Client: The target is a DNA packaging protein with this sequence: MIISIEEGRNALRVDGDYNDDIIKPLIESIPEYLYLTTGHDWDDGKETHPLAKTTAKFVLQLWFDPQTDDSIRLKRTIDGLLVSLTALGRTQNG
The starting minibinder is: SQAKREARLARFLRLIGTGFVRKAEALLEEGDPESIRQAYRSSRFPLEDAEEIAEKVGLPEAAERFRRLKSRIEEAYLANQ

A model of the two together, with the target as the first chain:
């Protein structure tokens, strides 16, 4: 897992487990999403890279409760972070 | 590897398609405004991303299914504003 359920609740500013049945599947899908979009495994059993963790939190925020204008800016930011993660993953393999 | 990518794609589609999408469909069947708002809130962008990935890997029937569900959720959300 890239982020824990507790980290996810904090990123979404929600308390308790009321939304866990929505939040858990989103969190579990994020490692697959990052792999498919960057070509690199960010959940490889080592300590999670800070950039991958930040990206995961933004992805969770976008997926859980998209706002209108903030969603467009957030999506653009996520796309830029995915490009950065792709480049970073290549340097870690070499 | 390609085999690893296919396994990761299958897992991603299972998480979005069988668990999460079915939950959104159940909320739409309840029909009350809060359930519809929750379905819209929780599934819109995951369905867009699933559709894009399905198209990229040549699964047009899956992509169409995700697109139709997205449209159904949007229609329900707008009708209940």
């Amino acid at each position: 897992m890239i982020i824990s359920i507790e980290e996810g609740r904090n990123a979404l500013r929600v308390d308790g487990d009321y939304n866990d049945d929505i939040i858990k599947p989103l969190i579990e899908s994020i490692p697959e999403y990052l792999y498919l979009t960057t070509g690199h495994d960010w959940d490889d059993g080592k300590e999670t890279h800070p950039l991958a963790k930040t990206t995961a939190k933004f992805v969770l925020q976008l997926w859980f409760d998209p706002q209108t204008d903030d969603s467009i800016r957030l999506k653009r930011t996520i796309d830029g972070l995915l490009v950065s993660l792709t480049a970073l993953g290549r340097t870690q393999n070499g | 590897s390609q085999a690893k990518r296919e396994a990761r794609l299958a897992r991603f589609l299972r998480l979005i398609g069988t668990g999460f999408v079915r939950k959104a469909e159940a909320l739409l069947e309840e029909g009350d405004p809060e359930s519809i708002r929750q379905a819209y809130r929780s599934s819109r962008f995951p369905l867009e991303d699933a559709e894009e990935i399905a198209e990229k890997v040549g699964l047009p029937e899956a992509a169409e299914r995700f697109r139709r569900l997205k449209s159904r959720i949007e229609e329900a959300y707008l009708a209940n504003q």
Where do they meet?

Consultant: Two binder helices lie across a mostly helical site. The first covers the target's Ile22, Ser29, Glu32, Tyr35 and Leu36, while the second reaches its Trp63, Pro66 and Lys75. All structures and binding effects here are computed, not measured. Each design is compared with the parent sequence, meaning the best so far.

Client: Does R8N disrupt the binder's association with the target?

Consultant: Yes, severe disruption is predicted. The binder's Arg8 forms salt bridges with target Glu32 and Asp41, hydrogen-bonds to the Pro31 backbone and rests against Tyr35. Short, neutral asparagine yields no reliable pose, suggesting that this starting binder depends on those links.

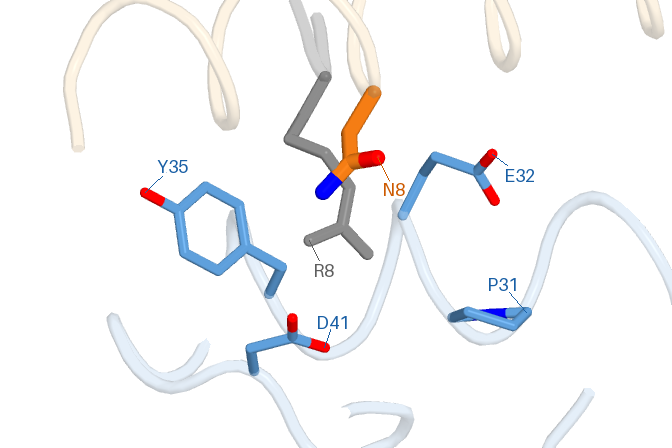
R8N, with the old side chain gray, the new one orange, and target Pro31, Glu32, Tyr35 and Asp41 blue. These views use one predicted model apiece and draw its polar contacts as dashes; a bond that most other predictions lack is treated as absent in the text.

Client: Should R8K go into the affinity-maturation round?

Consultant: No, it is predicted to undermine binding. Lysine still touches target Glu32 and Tyr35 but loses the salt bridges and backbone hydrogen bond. Positive charge alone apparently cannot replace arginine's reach and geometry.

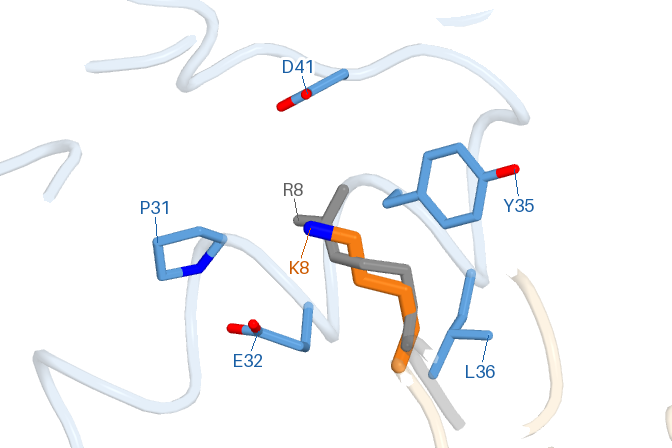
R8K beside target Pro31, Glu32, Tyr35 and Asp41.

Client: Does the binder bind the target better with S42H?

Consultant: Yes, better in the model. Binder Ser42 only grazes target Trp63 and Phe64. Histidine fits against Ile22 and Phe64 and hydrogen-bonds to the Phe64 backbone, probably combining fuller packing with a polar anchor. S42H joins the parent sequence.

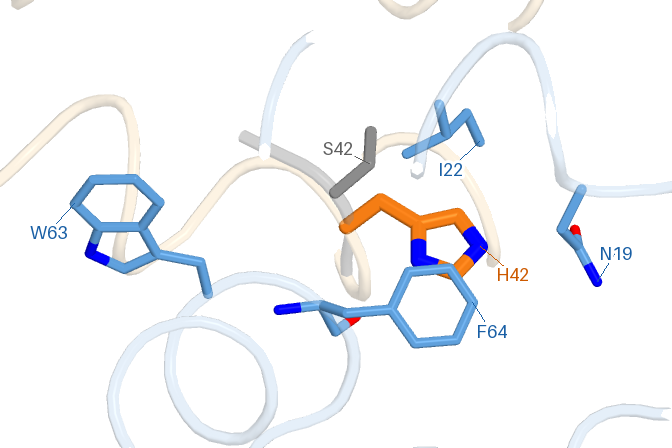
S42H near target Ile22, Trp63 and Phe64.

Client: Does F12M disrupt association?

Consultant: Yes, predicted association falls sharply. Binder Phe12 spans target Ser29, Glu32, Tyr33 and Leu36, whereas methionine keeps only Glu32 and Tyr33. Binder Lys4 also loses its salt bridge to target Asp41. A broad ring seems to fill this surface better than a flexible chain.

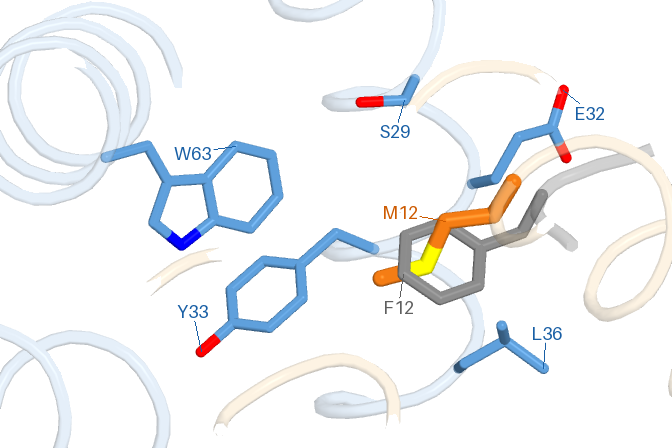
F12M among target Ser29, Glu32, Tyr33 and Leu36.

Client: Should R11L, F20Y and H42Y go into affinity maturation together?

Consultant: No, they are expected to undermine binding badly. In the parent sequence, Arg11 bonds to target Glu32 and the Glu28 backbone, Phe20 touches target Leu26, and His42 holds target Ile22 and Phe64. The new design cannot be placed with confidence, and no single mutation can be blamed.

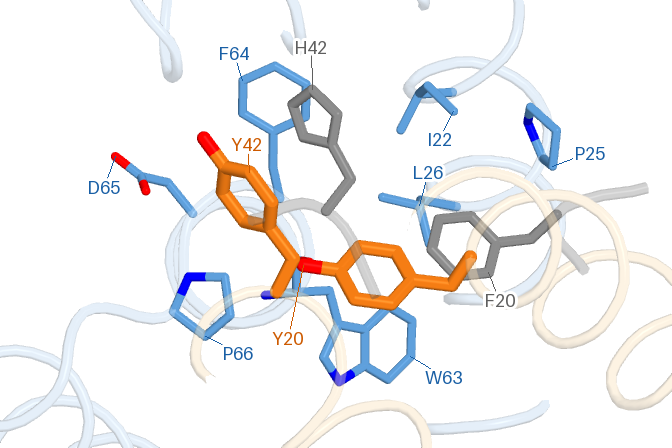
H42Y and F20Y with target Ile22, Leu26 and Phe64.

Client: Does the binder bind better with L15I?

Consultant: Yes, better binding is predicted. Isoleucine keeps leucine's contacts with target Glu28 and Ser29 and adds Pro25, so its branching may suit this helix face. Binder Arg11 loses its hydrogen bond to the target's Glu28 backbone, apparently an affordable cost. L15I is carried forward.

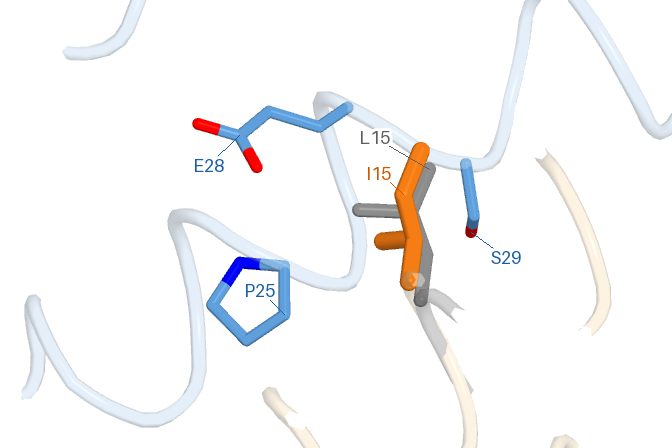
L15I against target Pro25, Glu28 and Ser29.

Client: Do K23Y, R41F and H42M together disrupt association?

Consultant: Yes, greatly, according to the predictions. Binder position 23 trades its contact and backbone hydrogen bond with target Asp21 for contact with Ile22. Position 41 loses its salt bridge to target Asp65, and Met42 keeps target Ile22 but lets go of Phe64. The lost polar links plausibly matter, though their effects cannot be separated.

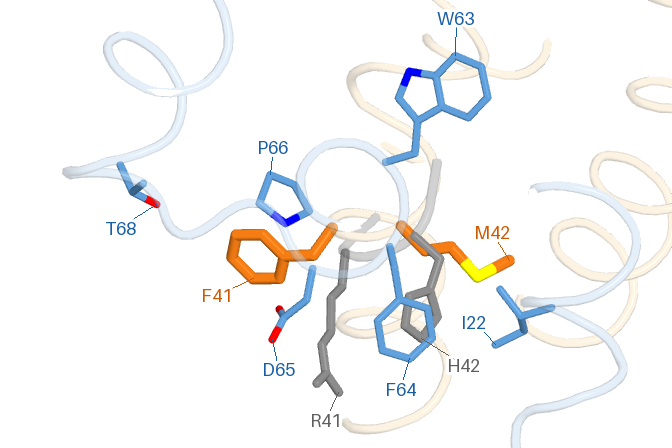
H42M and R41F near target Ile22, Phe64 and Asp65.

Client: Should D49S go into the maturation round?

Consultant: Yes, it is predicted to boost binding. Like aspartate, serine touches target Tyr33 and Trp63 and hydrogen-bonds to Trp63. It gives up the salt bridge to target Lys75, but binder Glu52 takes that over, so a small neutral hydroxyl seems sufficient here. D49S enters the parent sequence.

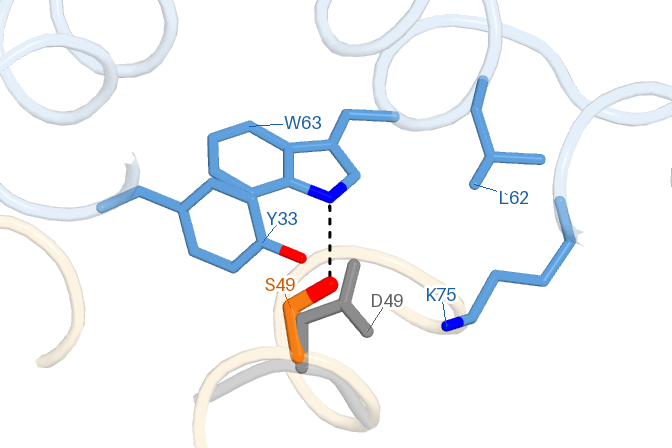
D49S with target Tyr33, Trp63 and Lys75.

Client: Is binding better with H42V?

Consultant: No, it is computed to be far worse. Valine retains target Ile22 but loses both the packing and the backbone hydrogen bond at Phe64. This single mutation suggests that reaching Phe64 accounts for much of histidine's value.

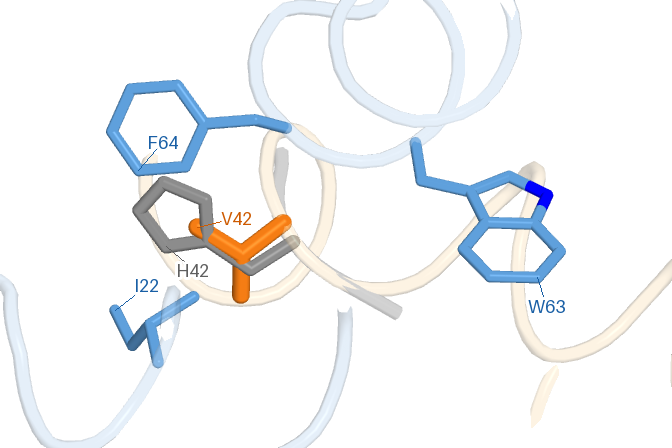
H42V beside target Ile22, Trp63 and Phe64.

Client: Does P46E disrupt association?

Consultant: Yes, modelled association is much weaker. Binder Pro46 nestles against target Leu26 and Trp63, while glutamate keeps only Trp63. Neighbouring contacts shift too, with binder His42 leaving target Ile22 and binder Phe45 leaving target Trp63. A charge is probably costly in this nonpolar patch.

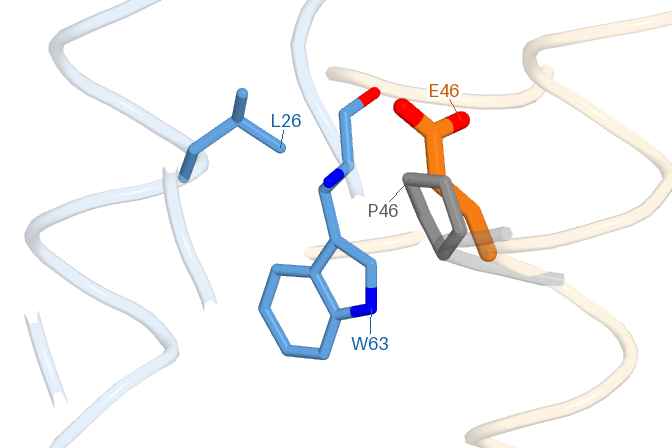
P46E against target Leu26 and Trp63.

Client: Should R8F, R11Y and E52I go into affinity maturation as a set?

Consultant: No, a large loss of binding is predicted. They remove the binder's charged partners for target Glu32, Asp41 and Lys75, and no trustworthy pose emerges. Lost charge pairing is a plausible cause, but each mutation's share is unknown.

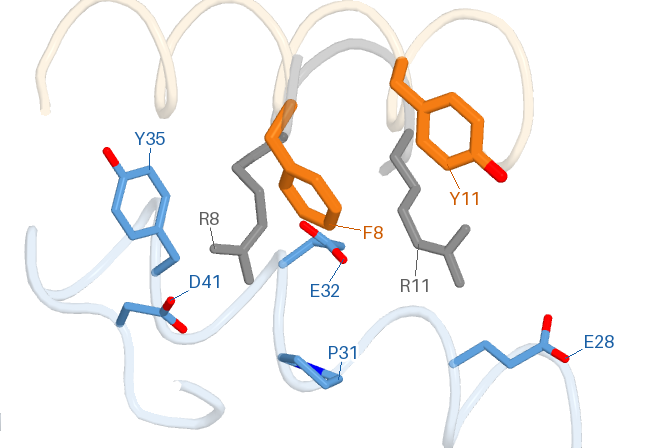
R8F and R11Y laid onto the parent sequence's pose, near target Glu32, Tyr35 and Asp41.

Client: Does the binder bind better with R5I?

Consultant: No, worse in the model. Binder Arg5 lies along target Tyr35 and Leu36, while isoleucine reaches only Tyr35. Binder Arg8 also loses its hydrogen bond to target Pro31. New contacts elsewhere, including binder Lys4 with target Tyr35, apparently do not compensate.

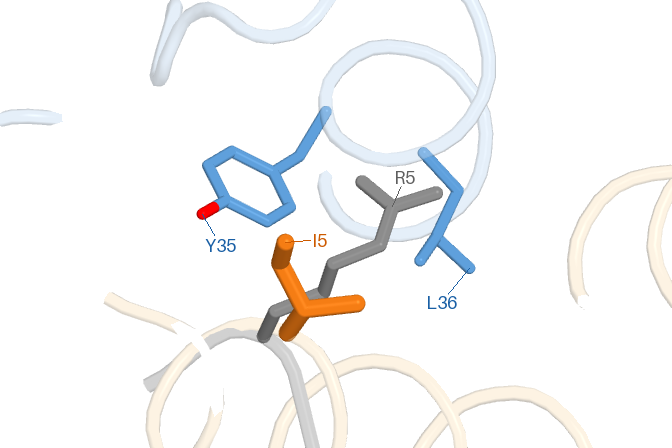
R5I beside target Tyr35 and Leu36.

Client: Does F45N disrupt association?

Consultant: No, predicted association is essentially unaffected. Binder Phe45 covers target Leu62, Trp63 and Pro66. Asparagine keeps Trp63 and hydrogen-bonds to the Leu62 backbone, while binder Tyr40 picks up target Pro66. The trade looks even, and the parent sequence keeps Phe45.

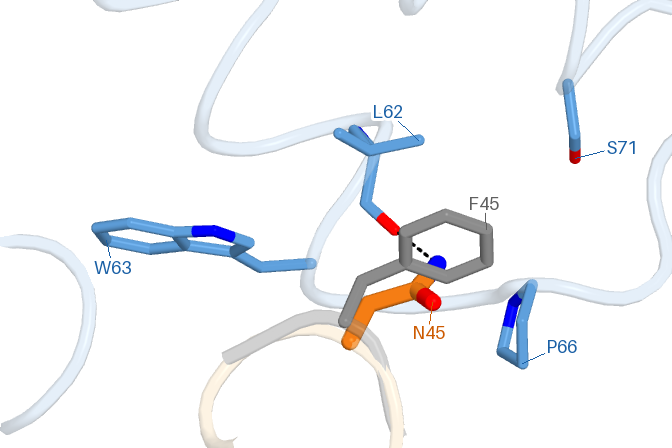
F45N among target Leu62, Trp63 and Pro66.

Client: Should R5V, L9G and L59R go into the maturation round together?

Consultant: Yes, they are expected to boost binding. The smaller Val5 and Gly9 largely withdraw from the target's Tyr35 and Leu36 patch, and binder loop position 59 makes no lasting contact before or after. Meanwhile binder Lys4, Arg8 and Ile16 gain contacts with target Tyr35, Leu36 and Ser29, respectively. The helix may settle differently, but bonds to target Pro31 and Lys75 are lost, so the contacts do not clearly explain the gain. All three mutations are carried forward, with none individually credited.

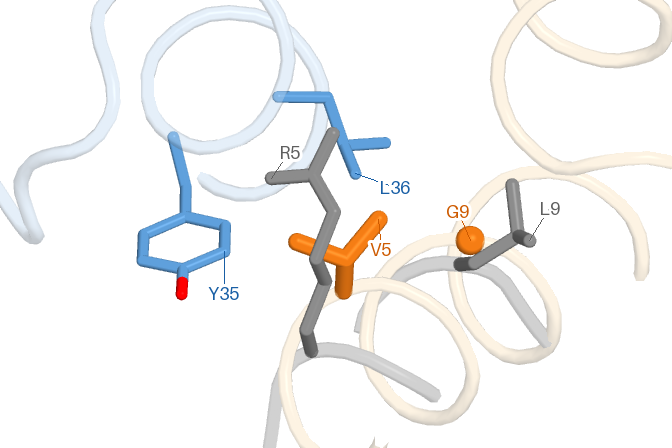
R5V and L9G near target Tyr35 and Leu36.

Client: Does this parent sequence bind better with R8N?

Consultant: No, predicted binding is about the same. Asparagine loses the salt bridges to target Glu32 and Asp41 but still lies against Glu32, Tyr35 and Leu36. The same mutation was very damaging in the starting binder, so the accumulated changes seem to have reduced reliance on those bridges. Arg8 stays.

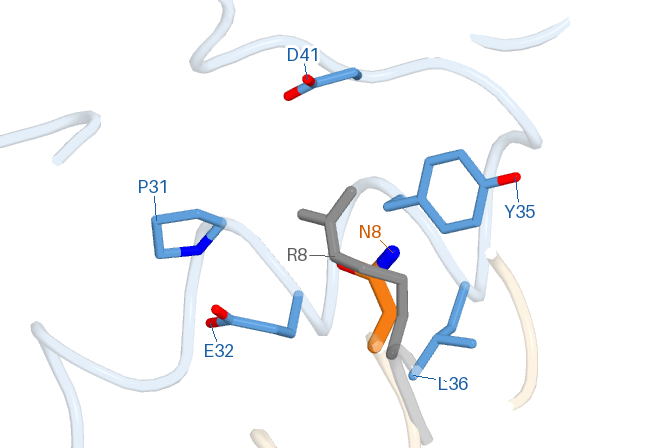
R8N with target Glu32, Tyr35, Leu36 and Asp41.

Client: Does P46I disrupt association?

Consultant: No, computed association hardly changes. Isoleucine preserves proline's contacts with target Leu26 and Trp63, consistent with a nonpolar preference. Binder Phe20 loses target Ile22, Pro25 and Leu26, while binder Lys56 gains target Leu36. The parent sequence keeps Pro46.

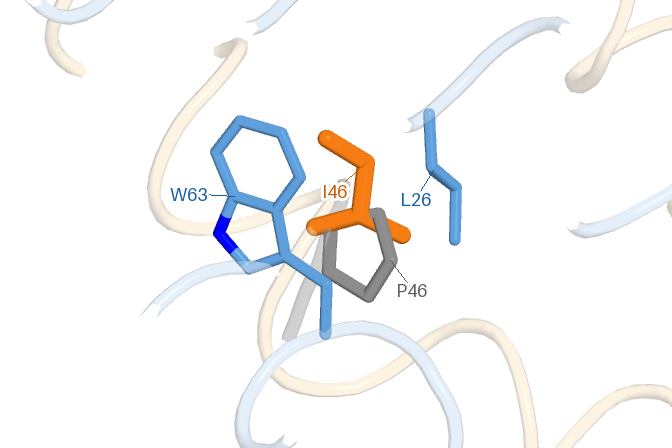
P46I beside target Leu26 and Trp63.

Client: Should P46H go into affinity maturation?

Consultant: No, it is predicted to undermine binding. Histidine also touches target Leu26 and Trp63, but binder Ile16 loses target Ser29. Binder Phe20 sheds contacts too, though it did so harmlessly with P46I. The larger, more polar ring probably suits this patch less well.

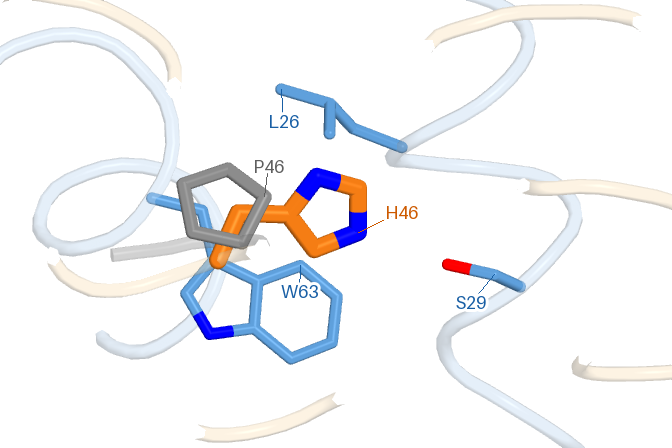
P46H near target Leu26, Ser29 and Trp63.

Client: Which design is best overall?

Consultant: The one carrying R5V, L9G, L15I, S42H, D49S and L59R. It is predicted to bind far better than the start, with a confidently modelled interface. Its sequence is: SQAKVEARGARFLRIIGTGFVRKAEALLEEGDPESIRQAYRHSRFPLESAEEIAEKVGRPEAAERFRRLKSRIEEAYLANQ

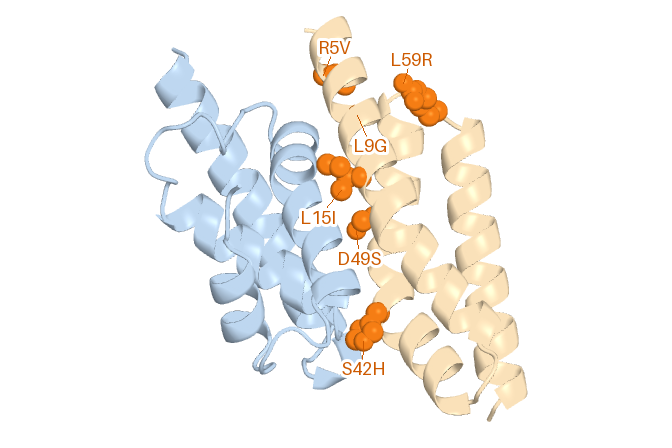
The whole final complex, with the target pale blue, the binder pale orange and side chains that differ from the start as orange spheres.

Client: What does this target want from a binder?

Consultant: On the binder's first helix, the predictions favor aromatic Phe12 against target Tyr33 and its neighbours, and branched Ile15 reaching target Pro25. Binder Arg8 and Arg11 complement the acidic surface around target Glu32, although the need for Arg8 depends on the rest of the sequence. Small residues at positions 5 and 9 are favored only as tested, together with L59R.

On the second helix, they favor His42 bonding to the target's Phe64 backbone, nonpolar proline or isoleucine at 46 against target Leu26 and Trp63, and a small hydrogen-bonding serine at 49 beside Trp63. Position 45 accepts phenylalanine or asparagine.

They argue against methionine at 12, valine at 42, glutamate or histidine at 46, R5I alone, and replacing several polar anchors with hydrophobic or aromatic side chains at once.